Biochemist: The binder covers a patch of bacterial GDP-mannose pyrophosphatase made of a helix, neighboring strands and acidic loops.

Target sequence: MDLKETQLSSEPIFQGTFINIARDTIRLPNGNESTRVVIRHPGAACVLAVTDNDEVVLVRQWRYACDQALLELPAGKLDTGEDPAVCALRELAEETPYTADSVKLLHTFYTAPGFCDELMYLYQAEGVREGSTLQNDDDEFTETVLMSREEVKAALKNNQVSDGKTLAGLQYWLLNT

Starting binder sequence: SAAVAERRANYTPETARQAAKRRRRLRRHLAFVEGAIARLRGKLESGEDNSENAREMFPALLRTARNIRRQLEEL

The predicted pose of the binder on its target:
């Protein structure tokens, strides 16, 4: 059974600094034509960073598309030519007061494969400590939130985490460490 | 120059303000990566950290620094 859909043509709709949107005409496995509106994304990395006090480092930031603040793992898009591991390390230092020595890749996954090819790299940080020398870009505002394992369990139980990469990382932490 | 012509042929032109902002960001990130390289090199050389992850991280940092330097040269 071949599930492949074949691109017949592609019409650019929007070309931004990092996001590109196109409307493609495709051929379905049954031979019929259809349309796919797709977003092309450079990819992203997020990081599970835990302090010496066994508290996970999270951020809270406004997500305009969702019209609310979300509780999330530190994360950001890959820059051109940037290794995903370096991105995870950098984003931790940009968004929080913490930095790390290295990171270990835990999983990769698509965040919204129905319309976007964003590939998320989830890392676990090693050597986490205060002393970041970076800060957010001028248009980014985050609040650092430290949470214990019990606080995380309560937040998950009470549906207080609604970001997918953050659900994945927090559940990994509770189940595997 | 040929480098400027290639940029104009390959994408939507940047304004001078956008280019200056991107240059500042790249320099900030290069400094961060170079600091991480120096710190990790010290830990690897002293034996303070001998993990496989540290050993894999080091070449990733070097590659990223090289790519940032290349992008700065293109500006």
């Amino acid at each position: 059974m071949d599930l492949k859909e074949t691109q017949l043509s592609s019409e650019p709709i929007f070309q931004g600094t990092f996001i590109n949107i196109a409307r493609d005409t495709i051929r379905l496995p049954n031979g019929n034509e259809s349309t796919r509106v797709v977003i092309r994304h450079p990819g992203a990395a997020c990081v599970l960073a835990v302090t010496d006090n066994d508290e996970v480092v999270l951020v809270r930031q406004w997500r305009y598309a969702c019209d609310q603040a979300l509780l999330e793992l530190p994360a950001g898009k890959l820059d051109t030519g940037e290794d995903p591991a370096v991105c995870a390390l950098r984003e931790l230092a940009e968004e929080t007061p913490y930095t790390a020595d290295s990171v270990k890749l835990l999983h990769t996954f698509y965040t919204a494969p129905g319309f976007c090819d964003e590939l998320m790299y989830l890392y676990q940080a090693e050597g986490v400590r205060e002393g970041s020398t970076l800060q957010n870009d001028d248009d980014e505002f985050t609040e650092t939130v430290l949470m214990s394992r019990e606080e995380v369990k309560a937040a998950l139980k009470n549906n207080q985490v609604s970001d997918g990469k953050t659900l994945a990382g927090l559940q990994y932490w509770l189940l595997n460490t | 120059s040929a480098a400027v012509a290639e940029r104009r042929a390959n994408y939507t032109p940047e304004t001078a303000r956008q280019a200056a902002k991107r240059r500042r960001r790249l320099r900030r990130h290069l400094a961060f990566v170079e600091g991480a390289i120096a710190r990790l090199r010290g830990k690897l050389e002293s034996g303070e950290d001998n993990s496989e992850n540290a050993r894999e991280m080091f070449p990733a940092l070097l590659r990223t620094a090289r790519n940032i330097r290349r992008q700065l040269e293109e500006l």

How do they meet?

Structural biologist: All the structures and outcomes here are computed, not measured. The binder's second helix sets F32 against target L89, R90, A93 and L134, while R25, R28 and K43 pair with target aspartates. Its third helix lays M57 and L61 against target V86 and continues past the loop from T80 to D83.

Biochemist: The first step puts N53S and T64S into the binder. I need something at least as good as the start. Does it clear that bar?

Structural biologist: Yes, it is predicted to surpass it, and becomes the running best. N53 rested against target K104, whereas the shorter serine hydrogen-bonds to S102 on the same strand. S64 gives up threonine's contacts with target E82 and D83 but keeps V86, and binder N67 gains a bond to the T80 backbone. Smaller side chains may seat the helix better, though either mutation could be responsible.

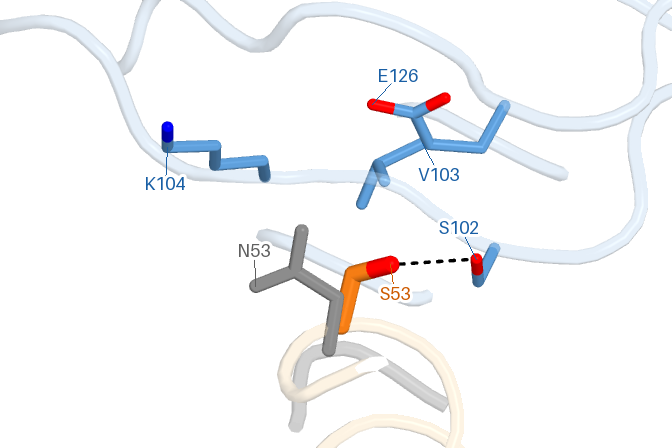
N53S near target S102 and K104, with the old side chain gray, the new one orange and target residues blue. Dashes in these pictures mark polar contacts in a single prediction; the description keeps to bonds found in a majority of the models.

Biochemist: Is binding diminished with F32P and A36E?

Structural biologist: Yes, greatly, by prediction, and no reliable pose emerges. Proline removes the ring that lay among target L89, A93 and L134 and probably disrupts the helix. Glutamate adds charge where alanine only grazed the hydrophobic L89.

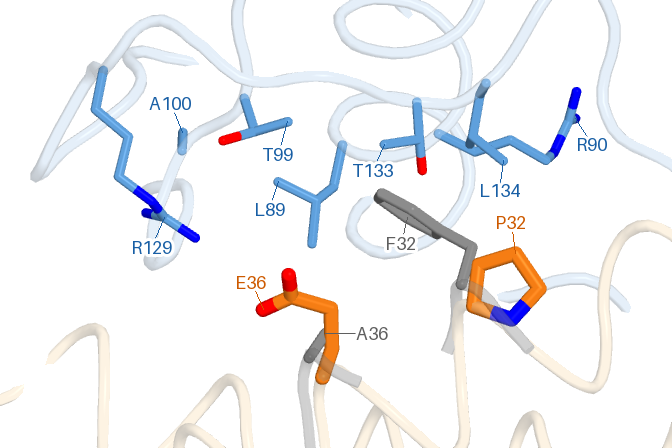
F32P and A36E, with target L89, R90 and L134.

Biochemist: Do H29W and L40H make a better or a worse binder?

Structural biologist: Neither; predicted binding stays comparable, so the running best stands. Tryptophan, which also has a ring NH, preserves histidine's bond to target E94 and contact with R90, and reaches D79. H40 bonds to the backbone of target D101, which leucine only brushed. Meanwhile, binder R22 replaces R25 as D79's partner, so gains and losses may cancel.

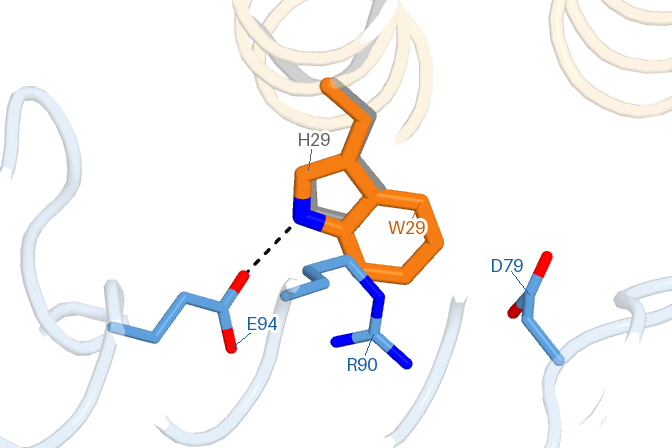
H29W beside target D79, R90 and E94.

Biochemist: Does the variant with F32M and R39H at least match the running best?

Structural biologist: No, it is predicted to fall short. Methionine retains target L89, R90 and L134 but loses A93, perhaps because a flexible chain fills that space less well than a ring. H39 trades arginine's like-charge encounter with target R129 for hydrogen bonds to R129 and D101, which looks favorable but does not rescue the pair.

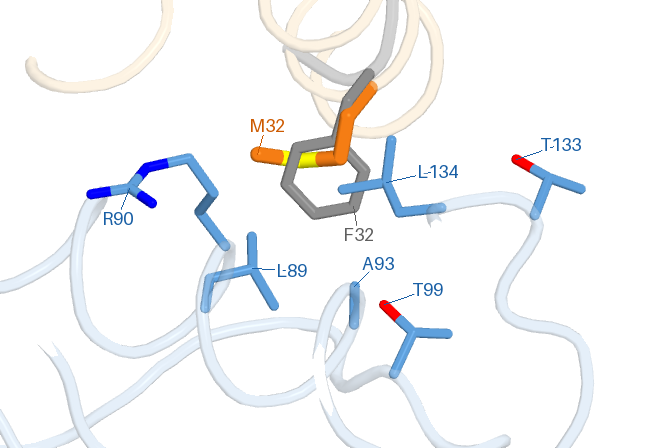
F32M among target L89, R90, A93 and L134.

Biochemist: Do R28K and M57L weaken binding?

Structural biologist: Yes, the modelled binding is weaker. Lysine still touches target L134 but misses arginine's salt bridge to D137. Leucine keeps target A85 and S102 while losing V86 and L89, and binder S53 lets go of S102. Both swaps look conservative, but each shortens a side chain whose reach may matter.

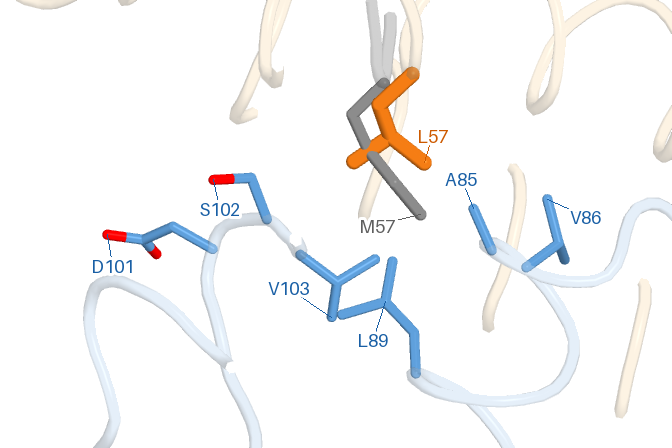
M57L, with target A85, V86, L89 and S102.

Biochemist: For L40Y and K43D, better or worse?

Structural biologist: Worse, in the prediction. K43 lay against target D101 and formed a salt bridge with it. Aspartate makes no lasting contact, plausibly because the two acids repel. Tyrosine finds no stable partner either, where leucine at least skimmed D101.

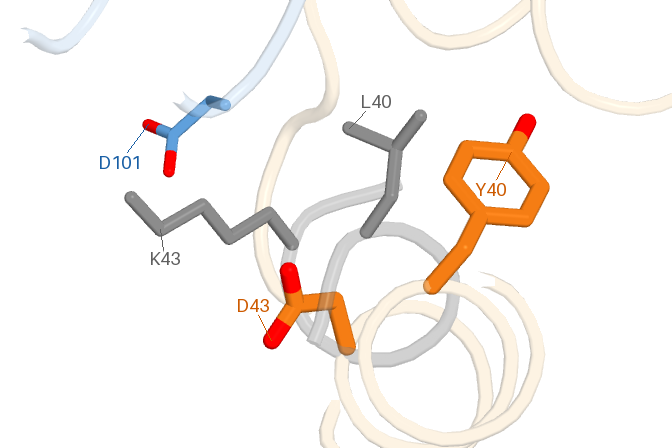
K43D and L40Y near target D101.

Biochemist: Does the combination of H29I, K43L and A65Q measure up to the running best?

Structural biologist: Yes, it is predicted to exceed it, and all three mutations carry forward. I29 keeps histidine's contact with target R90 but drops the bond to E94. Binder R25 now pairs with E94, and R22 with D79. L43 stays against target D101 without lysine's salt bridge, but also without its positive charge near R129. Position 65 has no consistent contact before or after. Better charge pairing may explain the gain, but no mutation is tested alone.

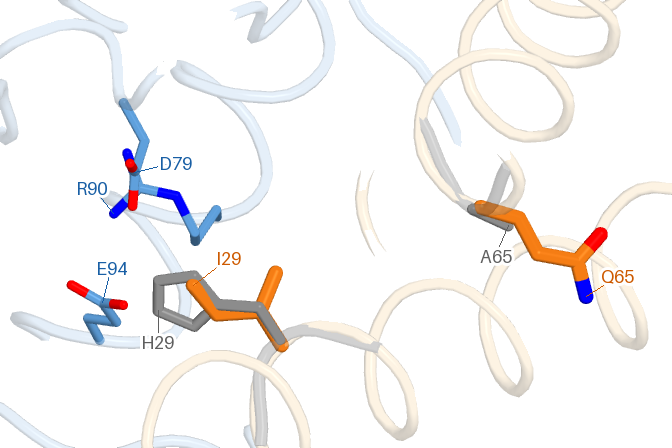
H29I and A65Q, with target D79, R90 and E94.

Biochemist: Is binding reduced by S53F and S64W?

Structural biologist: Yes, the predicted loss is large. F53 exchanges the bond to target S102 for contact with K104 and E126. W64 keeps V86 and spreads onto target D79, G81 and E82. However, binder N67 and Q71 lose their bonds to the T80 backbone, and R22 loses D79. The bulky rings seem to displace useful polar contacts.

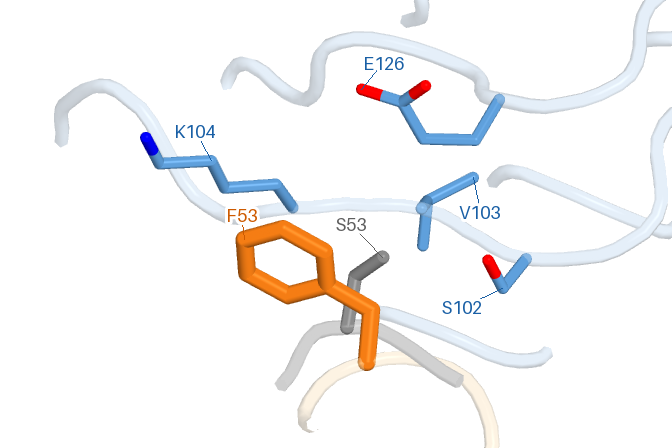
S53F beside target S102, K104 and E126.

Biochemist: Which way do E6R, R39H and S53N move the design?

Structural biologist: Toward weaker predicted binding. Position 6 stays off the interface. In the running best, R39 forms a salt bridge with target D101, and histidine substitutes hydrogen bonds to D101 and R129. N53 leaves target S102 for K104 and a bond to E126. The new bonds may be worth less than the old, though the contacts alone don't settle that.

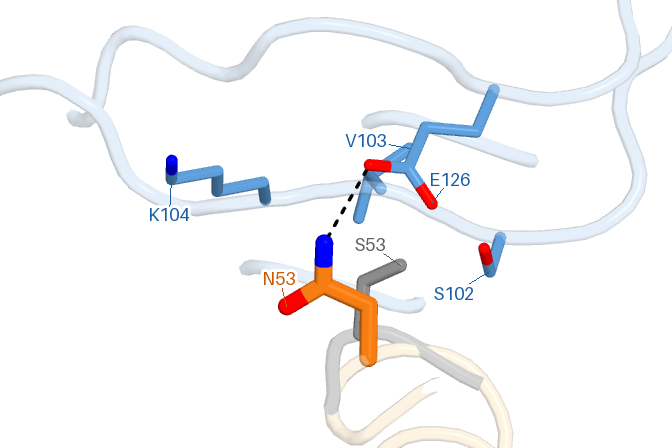
S53N, with target S102, K104 and E126.

Biochemist: Do L40E and M57L together reach the level of the running best?

Structural biologist: No, they are predicted to fall far below it. This time L57 keeps target L89 and S102 but loses A85 and V86, so in both variants leucine misses V86. E40, like the leucine it replaces, hardly meets target D101, but it brings negative charge nearby. Binder L43 also slips off D101, and S53 switches from S102 to E126.

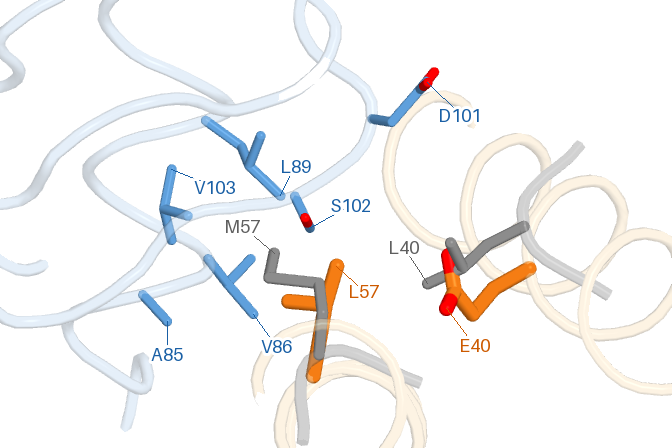
M57L and L40E, with target A85, V86, L89 and D101.

Biochemist: Does binding suffer with D49N and Q71N?

Structural biologist: Yes, it is expected to decline. N49, in a binder loop, replaces an acid near target D101 with a hydrogen bond, which looks helpful. But N71, one carbon shorter than glutamine, touches target T80 without bonding to its backbone, and binder N67 loses its bond there too. That loosened grip may outweigh the relief.

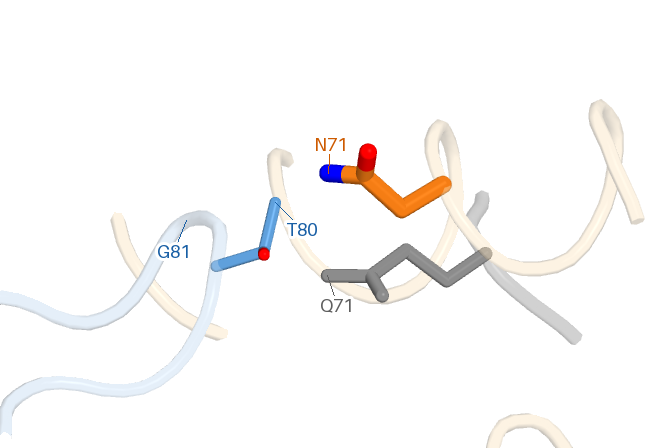
Q71N next to target T80 and G81.

Biochemist: Are R25E, S53A and R63Y a change for better or worse?

Structural biologist: Much worse, as modelled. R25 formed salt bridges with target D79, E94 and D137, whereas glutamate faces D79 and D137 with their own charge. A53 lacks the hydroxyl that bonded to target S102. Y63 abandons the salt bridge to target D83 and only brushes G81. Losing positive charge against these acids probably accounts for much of the drop.

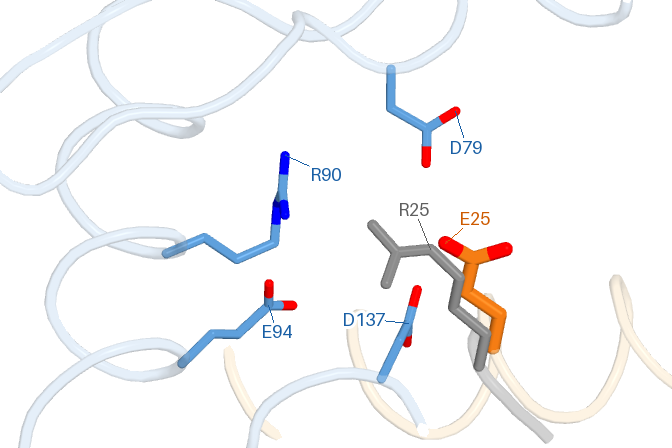
R25E among target D79, R90, E94 and D137.

Biochemist: Can the variant with F32V, M57W and L61I equal the running best?

Structural biologist: No, its predicted binding is far poorer, and its placement is too uncertain to read contacts from. All three original residues lay against the target helix bearing V86 and L89. Valine may be too small and tryptophan too large, while isoleucine branches differently, so hydrophobicity alone appears insufficient.

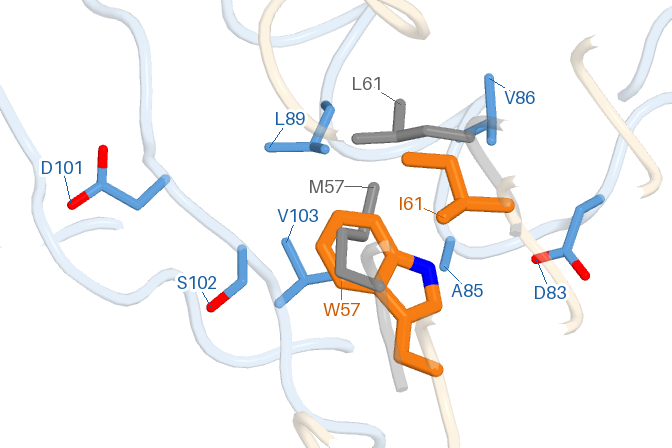
M57W and L61I, with target A85, V86 and L89.

Biochemist: Is binding diminished by R25N, F32A and V33W?

Structural biologist: Yes, sharply, in the model. The neutral N25 hydrogen-bonds to target E94 but forfeits arginine's salt bridges. A32 loses the ring's contacts and merely grazes target T99. W33 covers target V86, L89 and R90, where valine only skimmed V86, yet this neighboring ring does not make up for the combined losses.

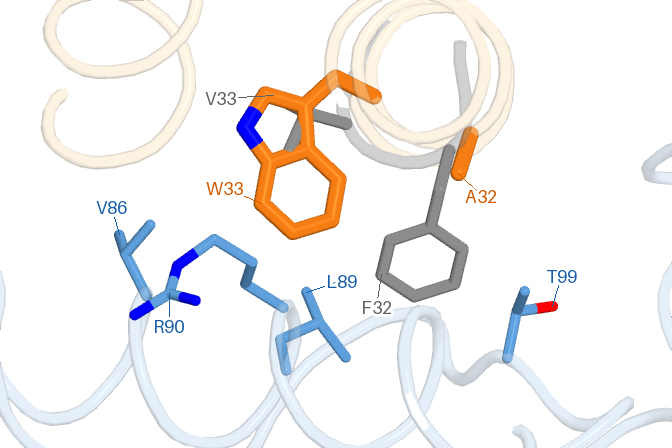
F32A and V33W near target V86, L89, R90 and T99, with the old binder laid onto the new pose.

Biochemist: Do R39P, A60G and S64G help or hurt?

Structural biologist: They are predicted to hurt badly, leaving no trustworthy arrangement of the complex. Proline removes the arginine that paired with target D101, and the glycines remove small side chains near V86. Both residue types tend to destabilize helices, so the binder's own fold may suffer.

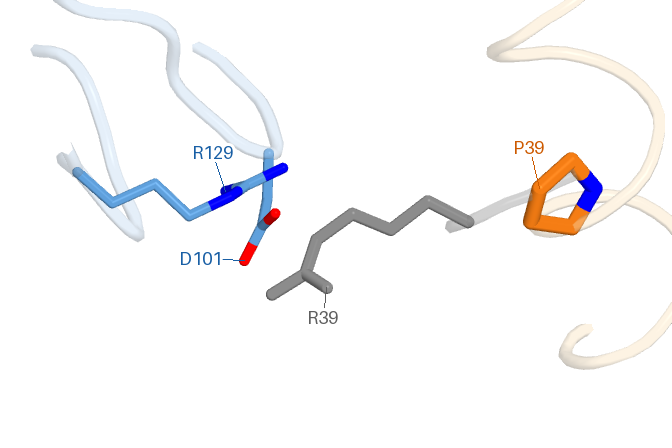
R39P near target D101 and R129.

Biochemist: With L43D, A54S and N67S, is the binder at least as good as the running best?

Structural biologist: No, it is expected to be far weaker. Aspartate at 43 again fails to hold target D101, where leucine made contact. S54, like alanine, scarcely reaches target S102. S67 seems too short for asparagine's bond to the T80 backbone and only skirts that loop.

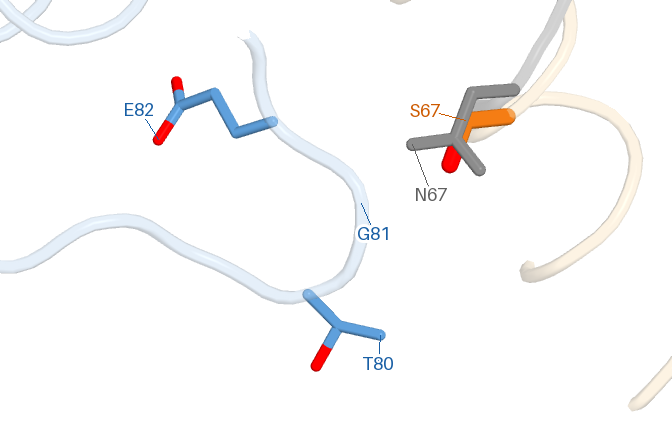
N67S beside target T80, G81 and E82.

Biochemist: Which design is best overall?

Structural biologist: The one from step seven, carrying H29I, K43L, N53S, S64 in place of T64, and A65Q. It has a confidently modelled interface and is predicted to bind better than the start.

Final binder sequence: SAAVAERRANYTPETARQAAKRRRRLRRILAFVEGAIARLRGLLESGEDNSESAREMFPALLRSQRNIRRQLEEL

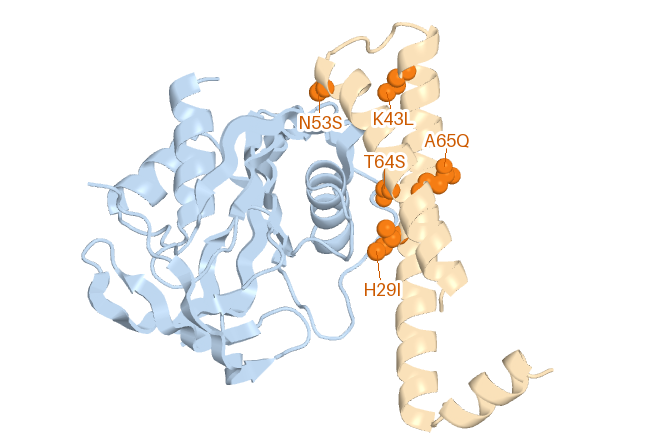
The final complex, with the target pale blue, the binder pale orange and side chains that differ from the start as orange spheres.

Biochemist: What does this target want from a binder?

Structural biologist: Mutations always come in groups here, so single positions are judged by inference. The predictions favor a closely fitted hydrophobic center, with binder F32 against target L89, A93 and L134, and M57 and L61 over V86. Around it they favor arginines: R22, R25 and R28 for target D79, E94 and D137, R39 for D101, and R63 for D83.

They also favor small serines at binder positions 53 and 64, and amides at 67 and 71 long enough to reach the target's T80 backbone. Position 29 accepts varied side chains against target R90, and leucine serves at 43. They disfavor acids at binder positions 25, 40 and 43, bulky rings at 53 and 64 together, reshaping F32 or M57, and proline or glycine within the contacting helices.